Mutating a nanobody against a bacterial HIT domain-containing protein

The surface covered by the nanobody was formed by two helices of the target, a bacterial HIT domain-containing protein, and by nearby loops. It offered a patch of leucine and phenylalanine side chains, bordered by polar and charged ones. Nothing was tested at the bench: all structures and all effects on binding were computed predictions.

Target: MENRDCFYCSKDQALESLMIEITKLNVSTLYLNKDQTHKGRCIIAFDRHVRELFQLKQEERYYFIEDISNVAKVLDQLFHPDKINFAIYGDLVSHLHIHVVPKVKDSPEWGEAFVNSPKSKKYLSQKNYDDLIHEIKIGLKQGGILNGLT

Starting nanobody: DVQLVESGGGLVNPGGSLRLSCAASGRTLSNYTTGWFRQAPGKEREFVVAIRPGRISNDAVSLEGRFTISRDNAKNTVYLQINSLRPEDTAVYYCASVEYRSGPGFLIEDFVDYWGQGTLVTVSS

Folding the sequences together gives this model.
């Protein structure tokens, strides 16, 4: 069920100010976070408005994890991280979404949770967002993940 | 405390060759993605080529035959060999490095953490 006050549901200017839609997945939508302080940070939002993982049907949970895993594999190939961190929050935006963050040992946050809302933000030029999105889409297509990019 | 210093630019005739050098201090280049960008007069800075982290000196990556990047780990230096130079290759060439060891296997400009000051290559017309 859609929620008009949820920016994932309405896909309004509030959503567009924070992230760029990359593509639809099996049961979710992949976004590139505009703040790239954590290089390669993506967000995967479940397509239907639910608040919690346990509210998913069994097949929805299977494909949500599949979507997450497929994206993480692409980010692993592109960023060569030492680890990928995953975080589901929802205190302020309850629509089920997960952050996917490539992380390296040299990072000051290694061994701790990444800072979810960095005070100093890193935005890219539109060209650089387009380049990064293009690389992510190529990675998804080569893995047989993307449908409909004919 | 991280410094990248380019050298090797200059004036060359069309068809000539140059080898640009990027010497680093404050970091060991074999541990980081390092690469080259260039900016022609009146144009946006553009990516040329990058070399992934690696312990092997003489790692060579060619981009479309005319540009070859390599690394000499003993000298902590990355090179750009430019062959068959053309007037349109005239540009300031910048060395670029990312902060983290496992960083992107590709470079986009806004992810670069450290820049050299640039070295000018002029190809006479």
């Amino acid at each position: 069920m859609e929620n008009r006050d949820c920016f994932y549901c309405s896909k309004d200017q509030a959503l567009e100010s924070l992230m760029i839609e990359i593509t639809k997945l099996n049961v979710s939508t992949l976004y590139l976070n505009k703040d790239q302080t954590h290089k390669g940070r993506c967000i995967i939002a479940f397509d239907r408005h639910v608040r919690e993982l346990f509210q998913l049907k069994q097949e929805e949970r299977y494909y949500f994890i599949e979507d997450i895993s497929n994206v993480a594999k692409v980010l692993d190939q592109l960023f060569h991280p030492d680890k990928i961190n995953f975080a589901i929050y929802g205190d302020l935006v309850s629509h089920l979404h997960i952050h996917v963050v490539p992380k390296v040992k040299d990072s000051p946050e290694w061994g701790e949770a990444f800072v979810n809302s960095p005070k100093s933000k890193k935005y890219l030029s539109q060209k650089n967002y387009d380049d990064l999105i293009h690389e992510i889409k190529i990675g998804l297509k080569q893995g047989g993940i993307l449908n409909g990019l004919t | 405390d991280v410094q990248l210093v380019e050298s090797g630019g200059g004036l060359v005739n069309p068809g000539g060759s140059l080898r640009l050098s990027c010497a680093a201090s404050g970091r060991t280049l074999s541990n980081y993605t390092t690469g080259w960008f260039r900016q022609a007069p009146g144009k946006e800075r553009e990516f040329v080529v990058a070399i992934r982290p690696g312990r092997i000196s003489n790692d060579a990556v060619s981009l479309e035959g005319r540009f070859t990047i390599s690394r000499d780990n003993a000298k902590n230096t990355v090179y750009l060999q430019i062959n068959s130079l053309r007037p349109e290759d005239t540009a300031v060439y910048y060395c670029a490095s990312v902060e983290y060891r496992s960083g992107p296997g590709f470079l986009i400009e806004d992810f670069v953490d450290y820049w050299g000051q640039g070295t000018l290559v002029t190809v006479s017309s």

Numbering ran sequentially along each chain, with no antibody scheme. At the start, the binder's CDR3 loop carried the interface, setting Phe106, Ile108 and Phe111 around target Leu132. Each step mutated the baseline, meaning the best design so far, and was compared with it.

The first step made E99Q, G103N and D113W in CDR3. Binder Glu99 had no steady target contact, Gly103 grazed target Phe79, and Asp113 grazed target Lys39. Against this target, the variant was predicted to be a worse binder than the baseline. It had no reliable pose, and such faint original contacts did not explain the loss.

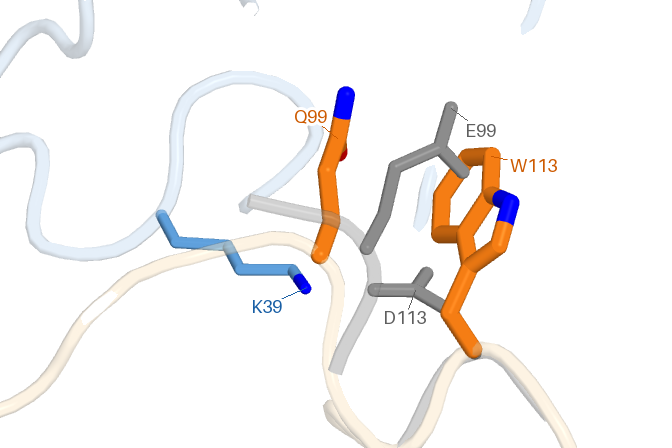
E99Q and D113W near target Lys39, with the variant laid onto the earlier pose, old side chains in gray, new ones in orange and target residues in blue. In every panel, a dashed line is a polar contact in that particular model; the text goes by what most predictions agree on, which may be fewer bonds.

Next came E99K, D110W and F111Y. Besides the uninvolved Glu99, this replaced binder Asp110, which rested on target Leu124 and Asn128 and hydrogen-bonded to the Ser125 backbone, and binder Phe111, which sat among target Gln36, Lys39, Phe79, Leu124 and Leu132. The mutant looked like a step backward in predicted binding. Its placement was uncertain. Losing the carboxylate or adding a hydroxyl to a largely greasy pocket could each have hurt.

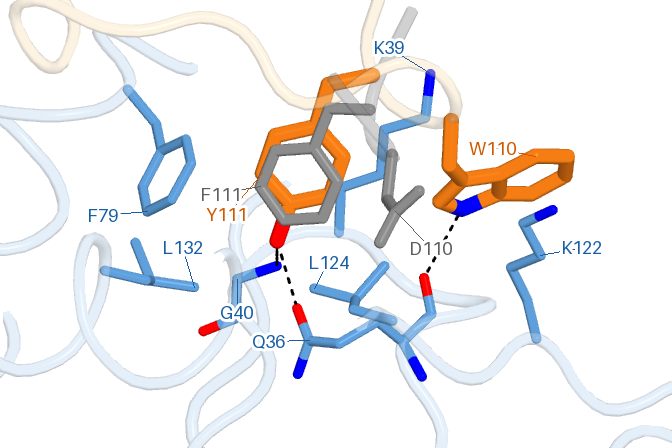
F111Y and D110W beside target Gln36, Lys39, Phe79, Leu124 and Leu132.

E99K was then combined with R101N and I108N. Binder Arg101 formed a salt bridge with target Asp106, and binder Ile108 lay against target Asn128, Asp131 and Leu132. With these mutations, computed binding came out weaker than for the baseline. No dependable pose emerged. A polar asparagine may have been a poor cover for Leu132, though it was not tested alone.

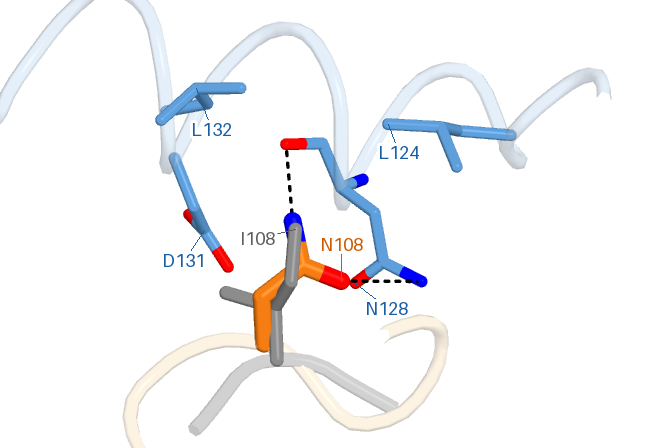
I108N beside target Leu124, Asn128, Asp131 and Leu132.

The next step paired R52N in CDR2 with E99R and R101N. Binder Arg52 only brushed target His80, Glu99 had no steady partner, and Arg101 bridged to target Asp106. It seemed that this set was favorable to predicted binding, and it became the baseline. In a shifted pose, Arg99 formed salt bridges with target Asp82 and Asp106. Asn101 lay against target His80 and made a backbone hydrogen bond with Phe79, while Asn52 still brushed His80. Binder Pro104 lost its packing on target Phe79, and Gly105 its backbone bond to target Leu78. Arginine plausibly suited the acidic patch better than glutamate, but the credit could not be divided.

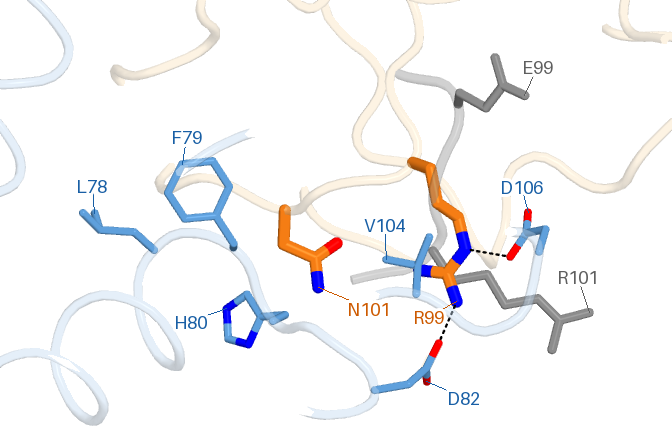
R101N and E99R near target Phe79, His80, Asp82 and Asp106, with the old binder laid onto the new pose.

S102T, F106R and F111W followed. Binder Ser102 grazed target Leu78, and Phe106 rested on target Leu132 and Glu135. Phe111 filled its pocket, now with a backbone hydrogen bond to target Lys39. The modelled hold on the target was far looser. The variant could not be placed reliably, perhaps because two aromatic contacts were disturbed at once.

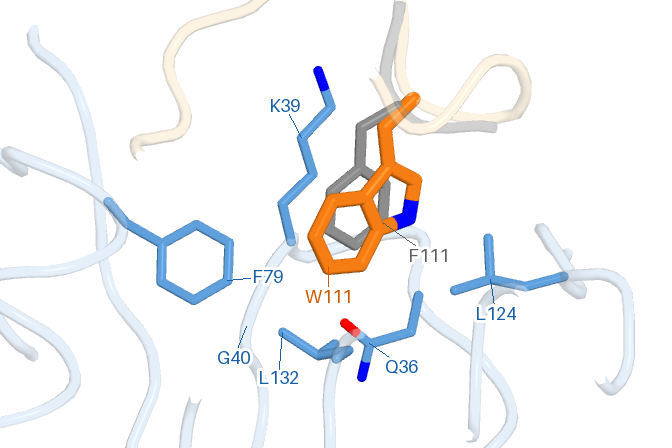
F111W among target Gln36, Lys39, Phe79, Leu124 and Leu132.

F111W was then made alone, enlarging the binder ring that lay between target Gln36, Lys39, Phe79, Leu124 and Leu132. The variant was predicted to be a far worse binder than the baseline, and it had no trustworthy pose. With the loop as it then stood, the larger indole apparently could not be accommodated.

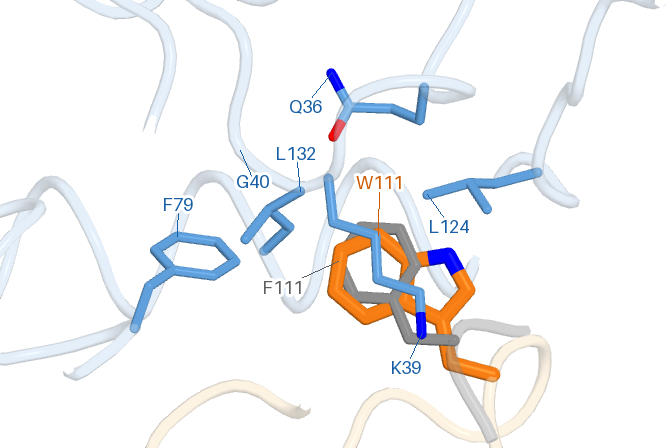
F111W alone, with target Gln36, Lys39, Gly40, Phe79, Leu124 and Leu132.

Another step made Y100L, F106H and I108A. Binder Tyr100 leaned on target Lys39, Phe79 and Val104, while Phe106 and Ile108 both covered target Leu132. In the prediction, the mutant looked like a large step backward. Its position was unresolved. Each replacement was smaller or more polar, so lost packing was a likely cause.

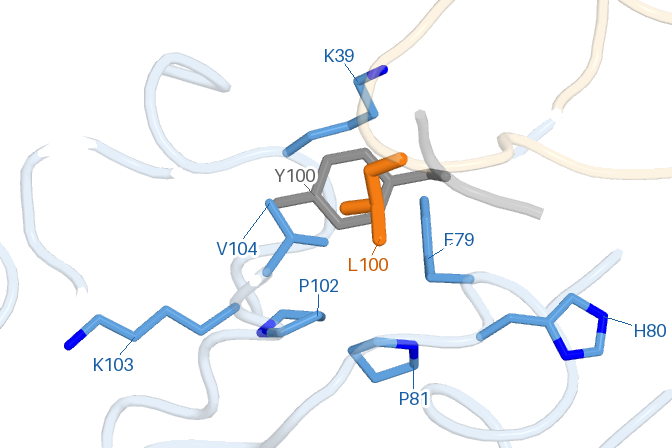
Y100L near target Lys39, Phe79, His80 and Val104.

R27D in CDR1 was tried with N101F and F111Q. In this baseline, binder Arg27 had a salt bridge with target Asp106, Asn101 met target Phe79 and His80, and Phe111 occupied its pocket. Computed binding came out far weaker than for the baseline, with no settled pose. Facing Asp106 with another acid and removing the ring from the pocket were both plausible costs.

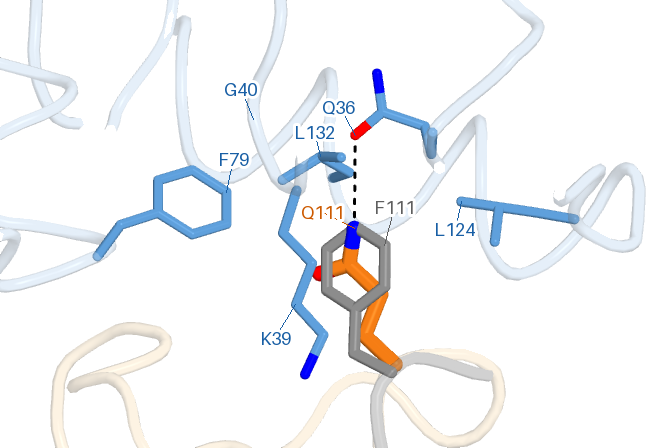
F111Q among target Gln36, Lys39, Phe79, Leu124 and Leu132.

Y32I changed a CDR1 tyrosine that only just reached target Asp106. The mutation seemed unfavorable to predicted binding. Ile32 made no steady target contact. So faint a lost contact explained little, and the tyrosine may instead have supported the binder's own loops.

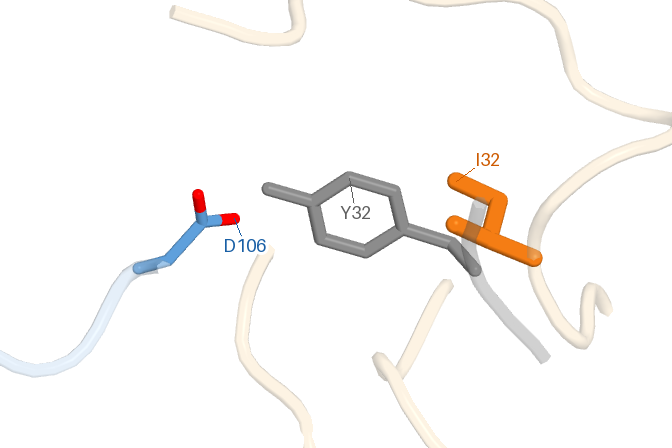
Y32I near target Asp106.

Then came R27Y, D110W and D113Y. Binder Arg27 and Asp113 had salt bridges with target Asp106 and Lys39, respectively. Binder Asp110 rested on target Leu124 and hydrogen-bonded to Lys122, Ser125 and Asn128. The predicted grip on the target was far looser. No credible pose remained, probably because bulky rings could not replace these charged and polar interactions.

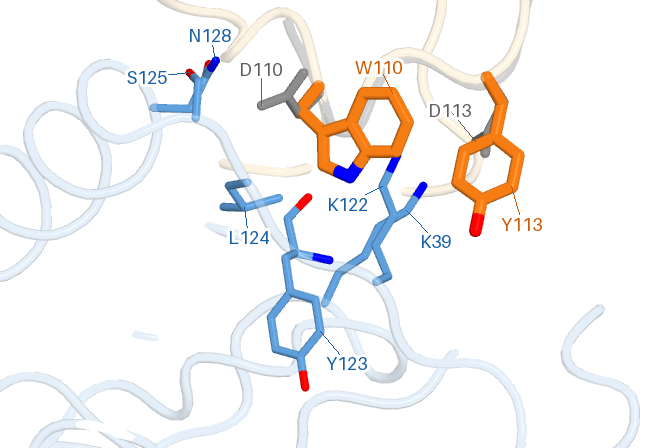
D110W and D113Y near target Lys39, Lys122, Leu124, Ser125 and Asn128, with the variant laid onto the earlier pose.

The next step combined V98R, F106R and F111W. Binder Val98 grazed target Lys39, Phe106 lay on target Leu132 and Glu135, and Phe111 sat in its pocket. This variant was predicted to bind the target better than the baseline, and it was carried forward. The pose shifted, and Trp111 packed against the same pocket residues as the phenylalanine had. Arg106 lay along target Asp131 and Glu135 and formed a salt bridge with Asp131, despite the like charge of target Lys127 nearby. Binder Tyr100 gained a hydrogen bond to target His80, Asn101 reached target Val104, and Pro104 met target Leu78. Binder Asp113 lost its salt bridge, Asp110 its bond to target Lys122, and Arg99 its packing on target Asp106.

Arg98 itself had no steady target contact. Yet the same F106R and F111W had fared far worse alongside S102T, so the context mattered. Arg98 may have helped the loop sit differently, although it was never tested alone.

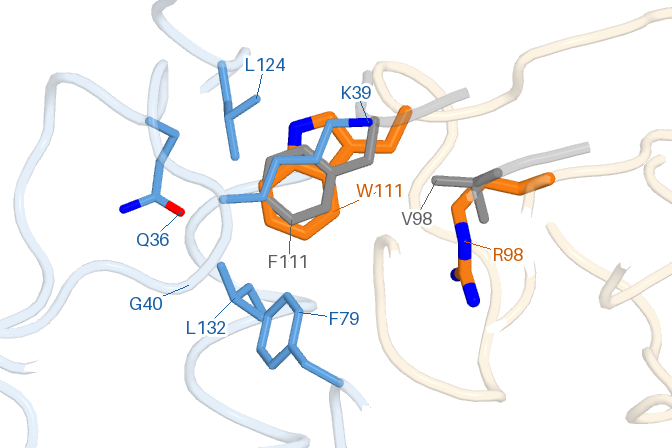
F111W and V98R, with target Gln36, Lys39, Phe79, Leu124 and Leu132.

G103V, I108V and D110A came next. Binder Gly103 skimmed target Leu78 and Phe79, Ile108 lay on target Asn128, Asp131 and Leu132, and Asp110 hydrogen-bonded to target Ser125 and Asn128. The mutant looked like a major setback in modelled binding, and its pose was uncertain. Trimming two contact residues may have weakened the fit, or valine may have strained a turn that needed glycine.

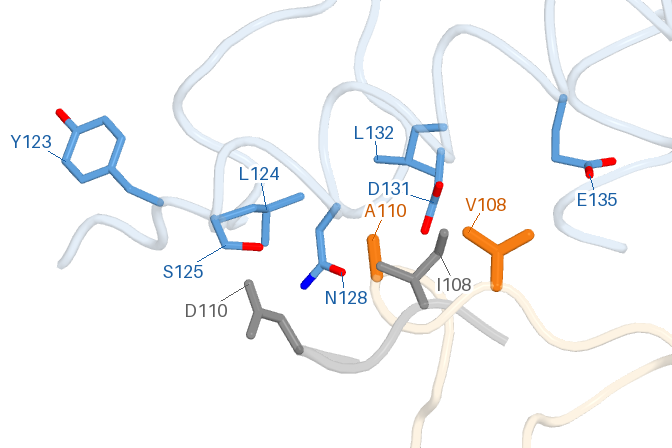
I108V and D110A beside target Leu124, Ser125, Asn128, Asp131 and Leu132.

G105V replaced a CDR3 glycine that by now had no steady target contact. With it, predicted binding came out stronger, and the variant became the baseline. Val105 made no steady contact either. Binder Ile56 in CDR2 gained packing on target His80, while Tyr100 lost its hydrogen bond to His80 and Pro104 its contact with target Phe79. The contacts gave no clear explanation, though valine may have restrained the loop in a useful shape.

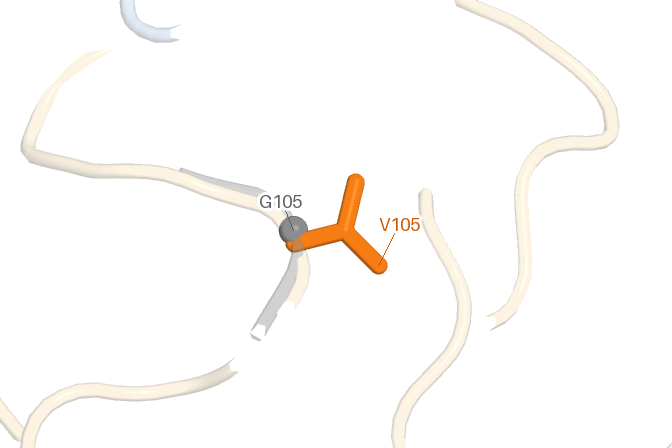
G105V, with no target residue close enough to be drawn.

P104A altered a binder proline that rested on target Leu78, Leu132 and Glu135. This single mutation seemed strongly unfavorable to computed binding, and no reliable pose was found. The proline ring probably supplied both nonpolar surface and backbone rigidity that alanine lacked.

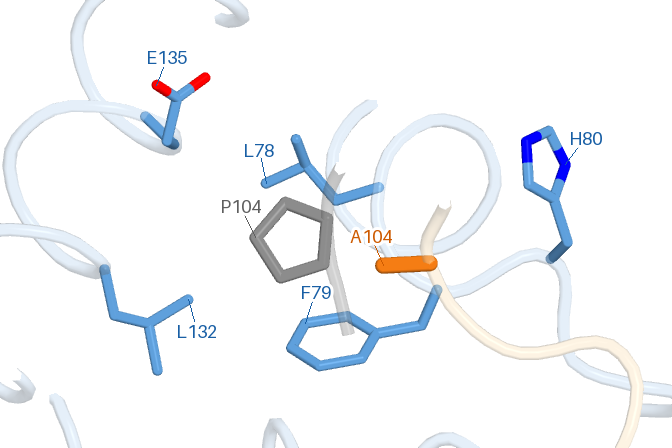
P104A near target Leu78, Phe79, Leu132 and Glu135.

I56R replaced the CDR2 isoleucine lying against target His80. The predicted hold on the target was neither tighter nor looser, so the baseline stayed. Arg56 had no steady contact, but binder Tyr100 regained its hydrogen bond to His80, which may have offset the loss.

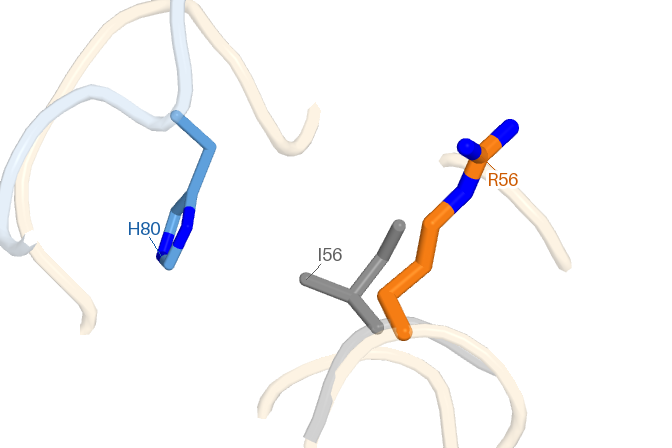
I56R near target His80.

Another step made N52V, S102V and D110E. Binder Asn52 brushed target His80, Ser102 grazed target Lys39 and Phe79, and Asp110 engaged target Leu124, Ser125 and Asn128. The variant was predicted to be a far worse binder than the baseline. Val52 had no steady contact, Val102 reached target Val104, and Glu110 kept hydrogen bonds to Ser125 and Asn128 but no longer packed against Asn128. Binder Ile56 left target His80, Pro104 traded target Leu78 for Phe79, and Ile108 traded target Asp131 for Leu124. The longer acid may have nudged the loop out of register, but the valines could equally have been responsible.

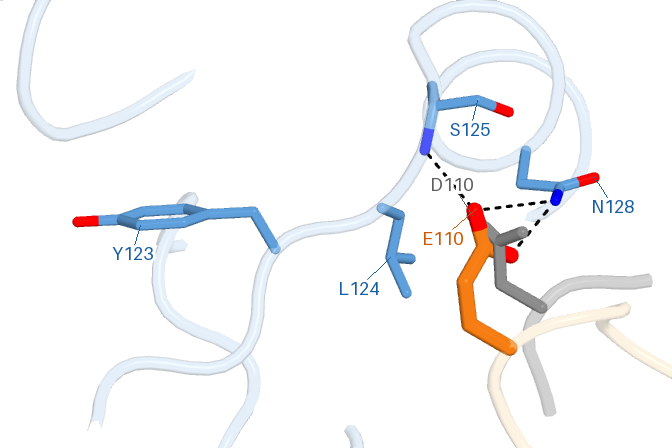
D110E beside target Tyr123, Leu124, Ser125 and Asn128.

The best design overall carried R52N, V98R, E99R, R101N, G105V, F106R and F111W. It was predicted to bind far better than the start, with a confidently modelled interface.

Final nanobody: DVQLVESGGGLVNPGGSLRLSCAASGRTLSNYTTGWFRQAPGKEREFVVAINPGRISNDAVSLEGRFTISRDNAKNTVYLQINSLRPEDTAVYYCASRRYNSGPVRLIEDWVDYWGQGTLVTVSS

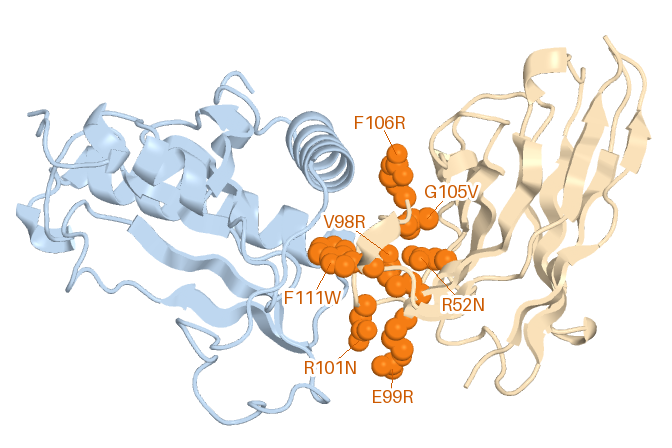
The whole final complex, with the target in pale blue, the binder in pale orange and side chains that differ from the start as orange spheres.

For this target, the predictions favored a CDR3 that covered the nonpolar patch and matched the charges around it. Binder position 111 called for an aromatic ring against target Phe79, Leu124 and Leu132, with tryptophan succeeding only alongside V98R and F106R. Proline at binder 104 and isoleucine at 108 completed the cover of Leu132, and aspartate at 110 bonded to the target's Ser125 backbone. The favored designs set binder Arg99 against target Asp106, binder Arg106 against target Asp131, and binder Tyr100 and Asn101 by target His80 and Val104. Valine was preferred to glycine at binder 105, while position 56 tolerated either isoleucine or arginine.

The predictions argued against P104A, Y32I and F111W on its own. They also disfavored every variant that replaced binder Ile108 or Asp110, or put tyrosine or glutamine at 111, although those mutations always came with others.